Designing a minibinder against bacteriophage Gp15 protein

The target, bacteriophage Gp15 protein: MQKRQRLDFRRKTQSKLEESWYDLDYDRELIIQSIAKQYNILPSEQENLHYSDWYRLVAGLMHDTPLGQVVRIRSEDNKDIIKNFDRYEKQIRSEWTALRSQKAKETFTEQDKLETARYFERLFKGMFGKAGDK

The starting binder: QSPEEIGREIAEMMIAQAVKDGVMSEDQAKYILRYLGKDDPSFRSIMVEGLREKGYSASEIEEILAAFLKFLAQ

Predicted starting complex, target first:
């Protein structure tokens, strides 16, 4: 176990939702509800916040907020736990997967698709090539 | 090892290698592999031929490809 990894574990468990598991635009309503719960700032009052203050409040949201619960479901990597998710939890994960897929699609050009297709063709052939003399 | 496990493992290994090589992110790899498996006959043919050479039957190959795509859609 690397020392950097131990430090990262402590930082993650002590304070904050990992930014890779939520989206400021997509999760806007969850964020509004979470700020209201954690900081007692009404949704209408949040409209008056300077963006930099709002961003800092979001960065401080904890796991016992609506956003925190969704992040836990999205980020779960234990296969036994995932297998037992109900319909709602599965929908949360599938909607997140669809969002990430759409964003990935938007960032790839047709030329990128051709180049990556050739990369993956070579990779697959290397994995399943004849083990003996090929 | 079941066709479902094989399909998932192929997808996992290809994604992991692409990320390790710095070629693309995990999300990009999932998108492209799903596109290739669904919509690129050349790529599907390469997968089918490779799996056939390893001794899988036509029905096993169909199950492997279905599992491959199922995993990528998650």
């Amino acid at each position: 176990m690397q020392k950097r990894q131990r430090l990262d574990f402590r930082r993650k468990t002590q304070s904050k939702l990992e930014e890779s598991w939520y989206d400021l635009d997509y999760d806007r309503e969850l964020i509004i509800q979470s700020i209201a719960k954690q900081y007692n700032i009404l949704p209408s009052e949040q409209e008056n916040l300077h963006y930099s203050d709002w961003y800092r409040l979001v960065a401080g949201l904890m796991h016992d907020t609506p956003l925190g619960q969704v992040v836990r479901i999205r980020s779960e990597d234990n296969k036994d736990i995932i297998k037992n998710f109900d319909r709602y939890e599965k929908q949360i994960r599938s909607e997140w997967t669809a969002l990430r897929s759409q964003k990935a699609k938007e960032t790839f050009t047709e030329q990128d698709k051709l180049e990556t297709a050739r990369y993956f063709e070579r990779l697959f052939k290397g994995m399943f090539g004849k083990a003996g003399d090929k | 090892q079941s066709p479902e496990e094989i399909g998932r493992e192929i997808a996992e290994m290809m994604i992991a290698q692409a990320v390790k090589d710095g070629v693309m992110s995990e999300d990009q790899a999932k998108y492209i592999l799903r596109y290739l498996g669904k919509d690129d006959p050349s790529f599907r043919s390469i997968m089918v031929e490779g799996l056939r050479e390893k001794g899988y039957s036509a029905s096993e190959i169909e199950e492997i490809l279905a599992a491959f795509l199922k995993f990528l859609a998650q």

The site is a largely helical stretch of the target, with charged residues such as R100, K105 and K113 toward one end, F108 among them, and a hydrophobic run of Y119, F120, L123, F124, M127 and F128 toward the other. The binder has 74 residues; below, positions up to 74 are the binder's and higher ones the target's. All structures and binding effects here are computed, not measured. Each variant is compared with the parent sequence, the best design so far, and its changes carry forward only if it does better.

Does the Q28E, Y31E variant show enhanced predicted affinity over the parent sequence? No, diminished. In the binder's second helix, Q28 rests against the target's A104 and F108, while Y31 touches A104 and K105 and hydrogen bonds to K113. The variant cannot be placed reliably, which suggests that nearby lysines are not enough to make this pair of glutamates fit.

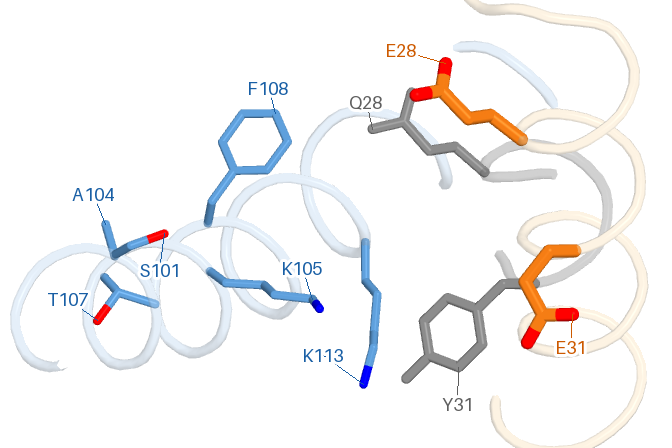
Q28E and Y31E, with old side chains gray, new ones orange, and target residues including A104, K105, F108 and K113 blue. In every panel, a dashed line is a polar contact in that particular model; the text goes by what most predictions agree on, which may be fewer bonds.

What is the verdict on I32R with L69E: a help, a hindrance, or neither for predicted binding? A help, and both changes enter the parent sequence. I32, in the second helix, touches F108, K113 and F120. Arginine keeps F108, hydrogen bonds to T116 and the T107 backbone, and forms a salt bridge with D112. Its long stem and polar tip plausibly suit this mixed surface. Position 69, in the fourth helix, has no lasting target contact either way, but could still contribute.

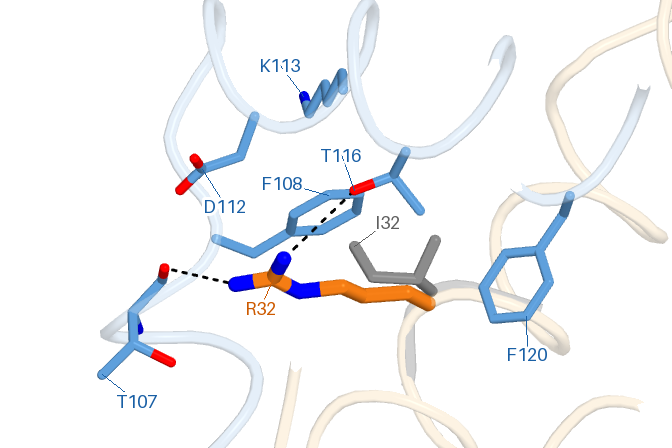
I32R among the target's T107, F108, D112, K113, T116 and F120.

Would L33R with L36V help or hurt the modelled interaction? Hurt. Both second-helix leucines lie against F120, and L36 also reaches T116 and A117. R33 loses steady contact, the shorter V36 retains only F120, and R32 gives up its salt bridge. Thinner hydrophobic cover around F120 is a likely cost.

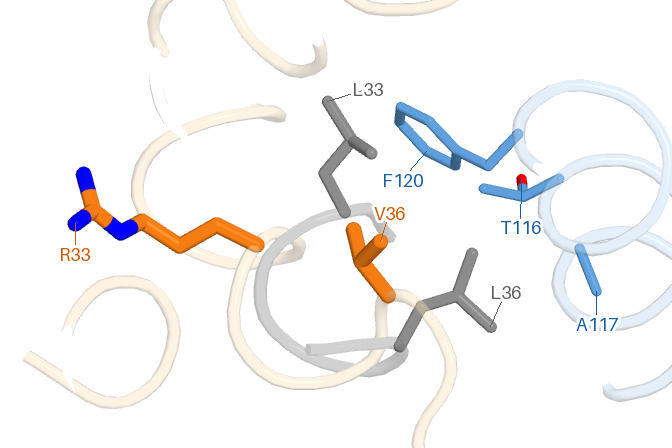
L33R and L36V beside the target's T116, A117 and F120.

Does the Y35Q, L36F variant show enhanced predicted affinity? No, diminished. In the second helix, glutamine loses the contacts of Y35 with F108 and K113. F36 reaches both while keeping the leucine's partners, but the binder's A18 comes away from F120. The larger ring may disturb neighboring packing, though its effect is not isolated.

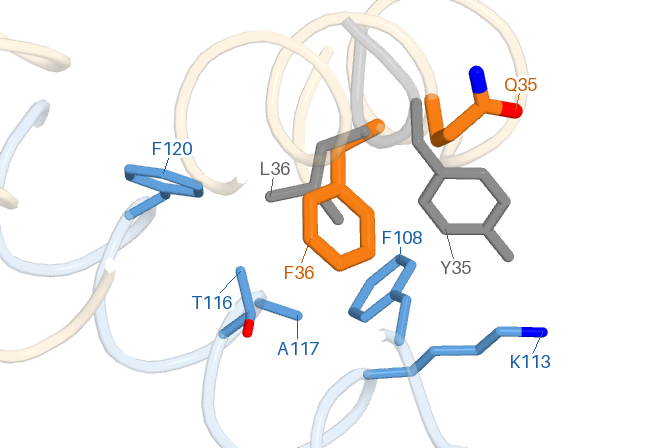
Y35Q and L36F with the target's F108, K113, T116, A117 and F120.

Is L33A with M47F a help, a hindrance, or neither for computed binding? A help, and both carry forward. A33 in the second helix still touches F120, and F47 in the third meets F124 as methionine does, while the binder's M14 loses F124. These contacts do not explain the gain.

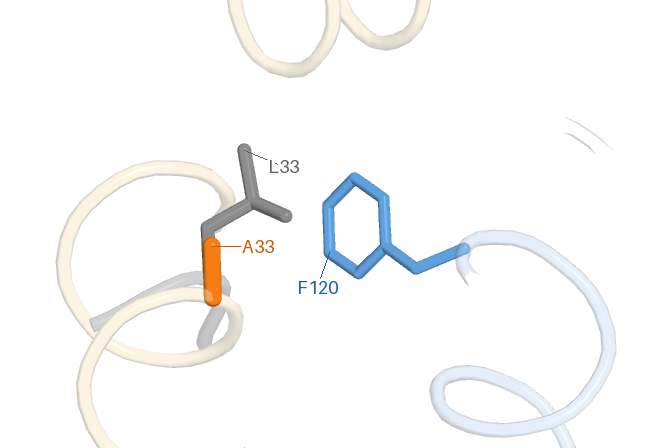
L33A next to the target's F120.

Would Y35E with F47M help or hurt the predicted interaction? Help, so the parent sequence takes E35 and returns to M47, still against F124. Where Y35 lies on F108 and K113, glutamate only grazes K113. The binder's M24 gains F108 and T116, and Q28 gains F108, while L36 loses T116. This repacking, or attraction between E35 and K113, may contribute. The R32 salt bridge to D112 disappears, so it seems dispensable.

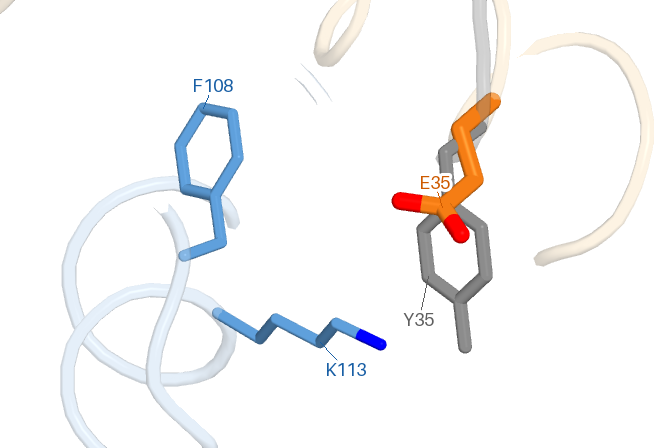
Y35E near the target's F108 and K113.

Does the D21Y, V23N variant show enhanced predicted affinity? No, greatly diminished. D21 in the first helix hydrogen bonds to Y119, and V23 in the following loop leans on that same tyrosine. The variant has no dependable bound arrangement, perhaps because Y119 needs a compact hydrogen-bond acceptor, a nonpolar neighbor, or both.

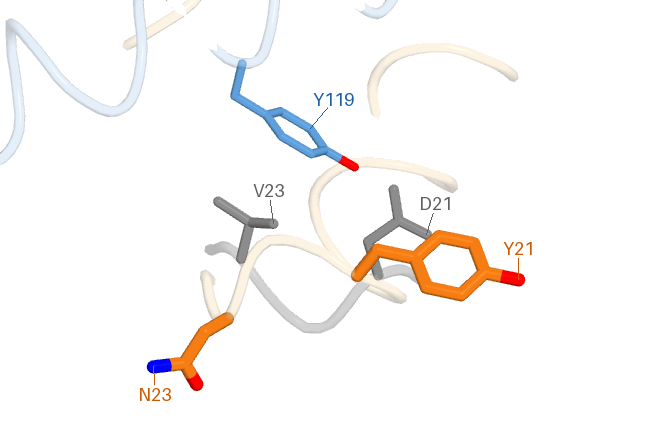
D21Y and V23N around the target's Y119.

What is the verdict on M24W with M47I for modelled binding? A large hindrance. Loop residue M24 spans F108, T116 and F120, whereas tryptophan misses F108. I47 keeps F124 and adds F128, but the binder shifts, with I10 losing F128 and M14 losing L123 and M127. Flexible methionines may fit here in ways that a bulky ring or branched chain cannot.

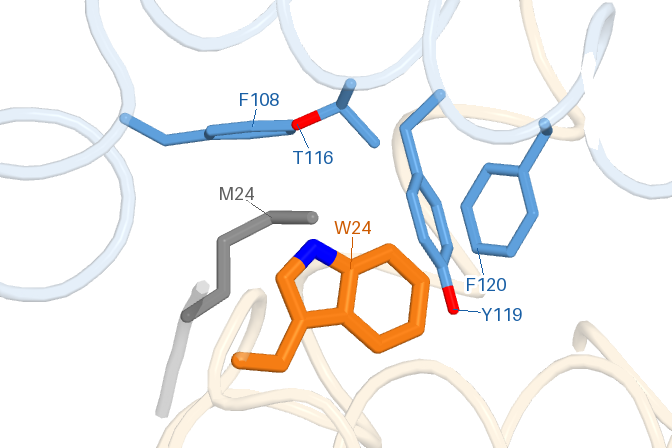
M24W among the target's F108, T116, Y119 and F120.

Would M13N with K54E help or hurt the computed interaction? Neither, really, and the parent sequence stays. In the first helix, M13 sits on M127, while asparagine only brushes it and L123. In the third, position 54 meets F128 with either charge. Both positions appear to have some latitude.

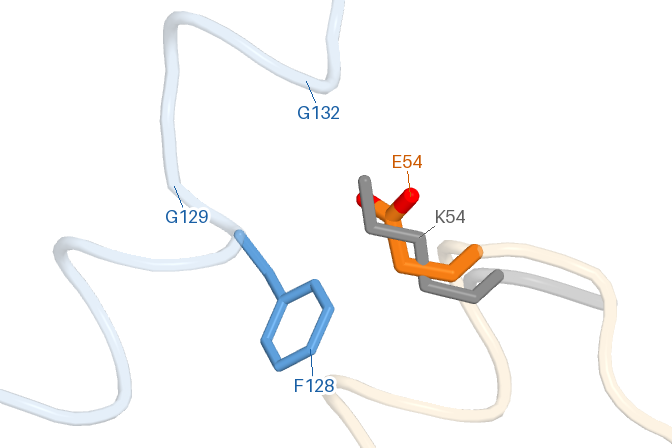
K54E beside the target's F128, G129 and G132.

Does the D27E, Q28P variant show enhanced predicted affinity? No, sharply diminished. D27 forms a salt bridge with R100, and Q28 now hydrogen bonds to T107 while touching F108. No trustworthy complex emerges for the variant. Glutamate keeps the charge but lengthens the reach, and proline loses the side-chain amide and may distort the second helix.

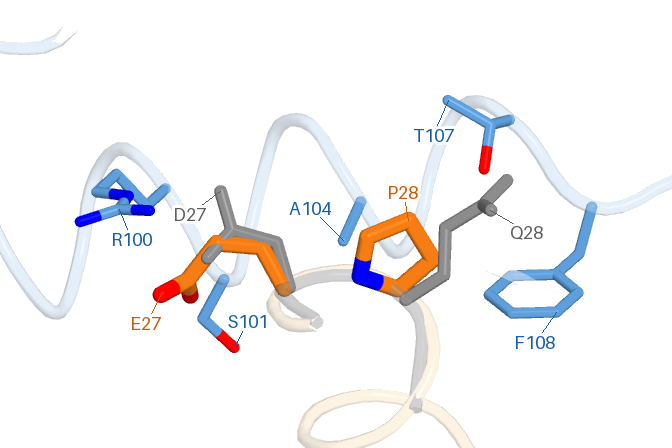
D27E and Q28P overlaid on the parent's pose, near the target's R100, T107 and F108.

Is I10L with Q74S a help, a hindrance, or neither for predicted binding? A major hindrance. I10 in the first helix nestles against F124 and F128, while the terminal Q74 scarcely reaches T97. The variant's placement is uncertain, so contacts cannot explain the drop, though isoleucine's particular shape may matter.

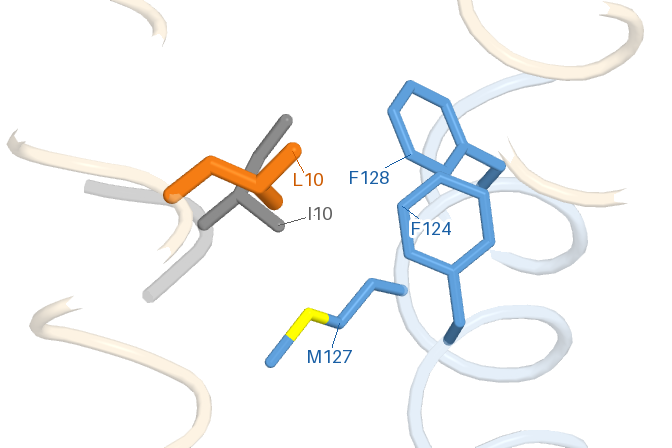
I10L with the target's F124, M127 and F128.

Would Q28L with I46V help or hurt the modelled interaction? Hurt, considerably. Leucine keeps F108 but lacks the amide to hydrogen bond with T107, while V46 in the third helix retains E121 and K125. The binder's M24 and Y31 lose F108, and D27 loses its packing against R100. A new hydrogen bond from S42 to E121 apparently does not compensate.

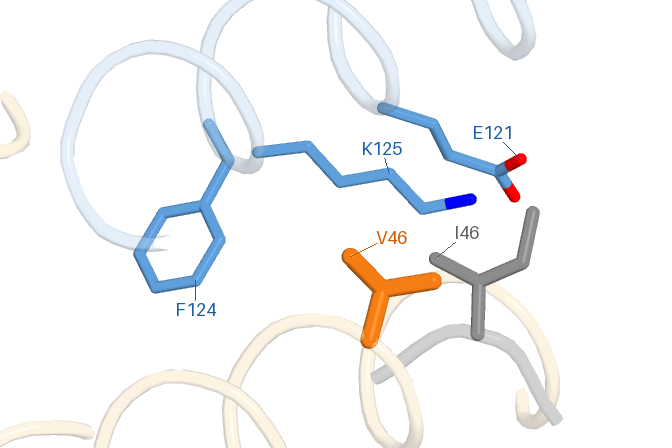
I46V beside the target's E121, F124 and K125.

Does the Y31Q, R32D variant show enhanced predicted affinity? No, greatly diminished. Y31 lies against K105 and F108. R32 now touches F108, K113, T116 and F120, hydrogen bonding to T116 and the K113 backbone. The variant finds no convincing fit, plausibly because glutamine lacks the ring and aspartate lacks arginine's reach and hydrogen-bond donors.

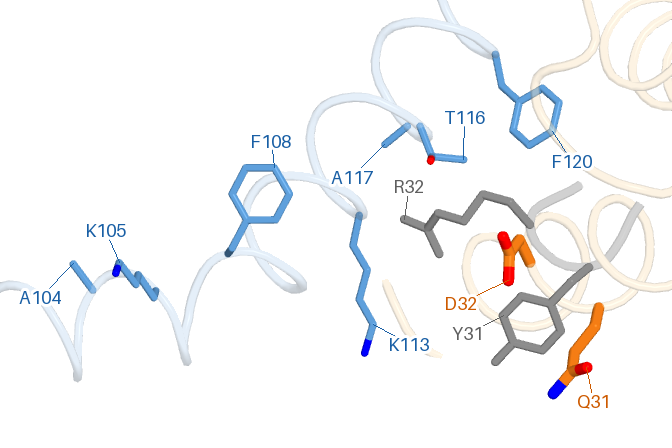
Y31Q and R32D with target residues including K105, F108, K113, T116 and F120.

What is the verdict on M13Q with Q28N for computed binding? A large hindrance. Q13 still meets M127, and the shorter N28 keeps the T107 hydrogen bond but loses F108. In the first helix, M14 loses L123, and A18 loses F120 and its backbone hydrogen bond to Y119. The earlier tolerance at position 13 casts suspicion on Q28N, without proving it responsible.

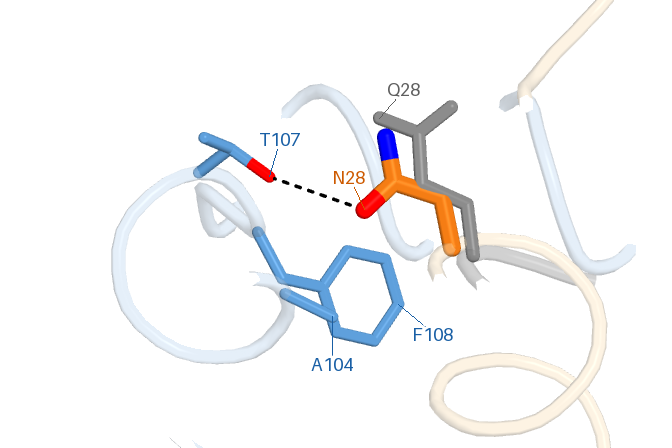
Q28N near the target's A104, T107 and F108.

Would Q28L with Y56F help or hurt the predicted interaction? Hurt, severely, leaving no reliable placement. Leucine again removes the amide that bonds to T107, while loop residue Y56 only skims F128. Similar results for Q28L with different companions suggest that the glutamine matters.

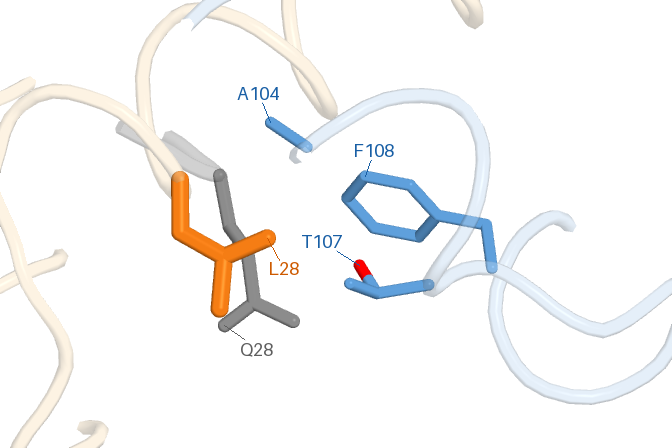
Q28L overlaid on the parent's pose, with the target's A104, T107 and F108.

Does the A18R, Y31E variant show enhanced predicted affinity? No, much diminished, and its position on the target is unresolved. A18 in the first helix tucks against Y119 and F120, where arginine probably lacks room. Y31E also removes the ring lying on K105 and F108, so either change could be responsible.

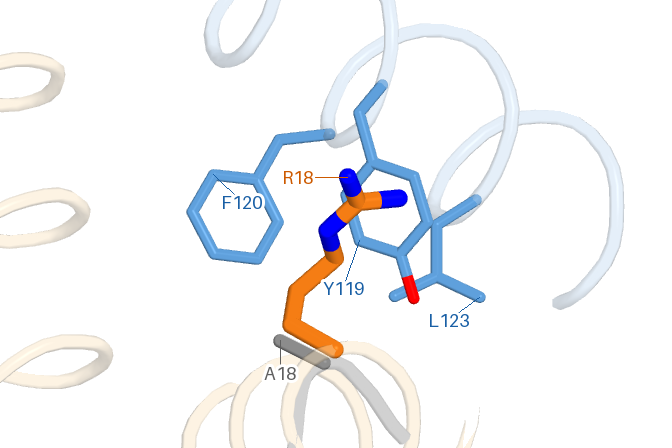
A18R overlaid on the parent's pose, beside the target's Y119, F120 and L123.

Is R32H with E53D a help, a hindrance, or neither for modelled binding? A strong hindrance, with no credible bound structure. Histidine is probably too short to reproduce arginine's packing and its hydrogen bonds to K113 and T116. E53 in the third helix hardly meets K130, though shortening it could affect the helix itself.

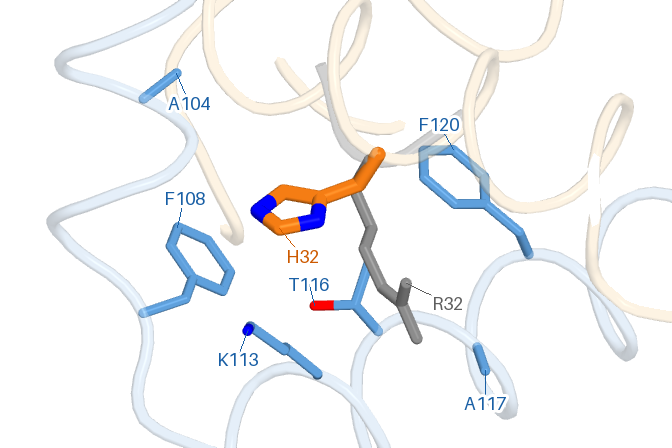
R32H among target residues including F108, K113, T116 and F120.

Would Y31W with A73N help or hurt the predicted interaction? Hurt. Tryptophan keeps K105 and F108 and adds S101 and A104, and the binder's R34 gains a hydrogen bond to S101. In the fourth helix, N73 loses alanine's faint touch on T97. The contacts leave this decline unexplained.

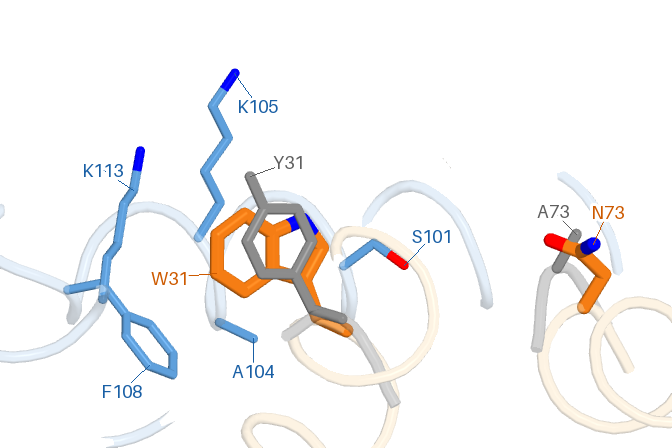
Y31W and A73N, with the target's S101, A104, K105, F108 and K113.

The best design overall carries I32R, L33A, Y35E and L69E, has a confidently modelled interface, and is predicted to bind far better than the start: QSPEEIGREIAEMMIAQAVKDGVMSEDQAKYRARELGKDDPSFRSIMVEGLREKGYSASEIEEILAAFEKFLAQ

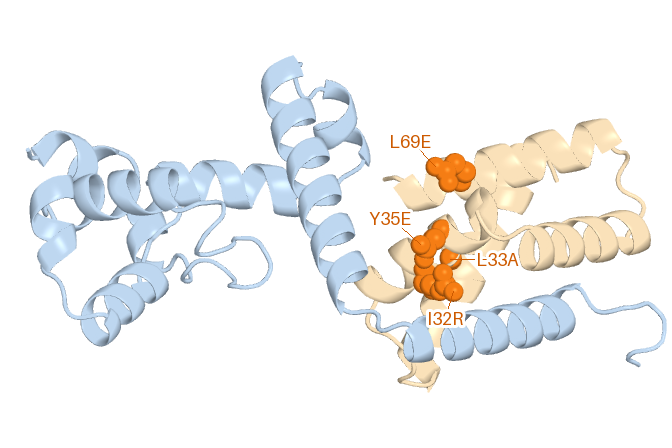
The final complex, with the target pale blue, the binder pale orange, and side chains that differ from the start as orange spheres.

What does this target want from a binder? Since the changes come in pairs, preferences at single positions are inferences. The predictions favor hydrophobic cover from F120 to F128, supplied by the binder's I10, M14, L36, F43, M47 and L51, with small alanines at 18 and 33 and a flexible methionine at 24. Around the target's Y119, they favor the acceptor D21 and nonpolar V23. Around F108, they favor side chains that combine packing with polar groups: glutamine at 28, tyrosine at 31 and arginine at 32, with D27 pairing with R100 nearby. Positions 13, 35, 54 and 69 can accept polar or acidic residues.

The predictions disfavor acids at 31 and 32, extra bulk at 18, 24, 31 and 36, and every replacement tried for Q28 or R32. Even conservative swaps such as I10L call for caution, and a larger side chain that touches more of the target need not improve predicted binding.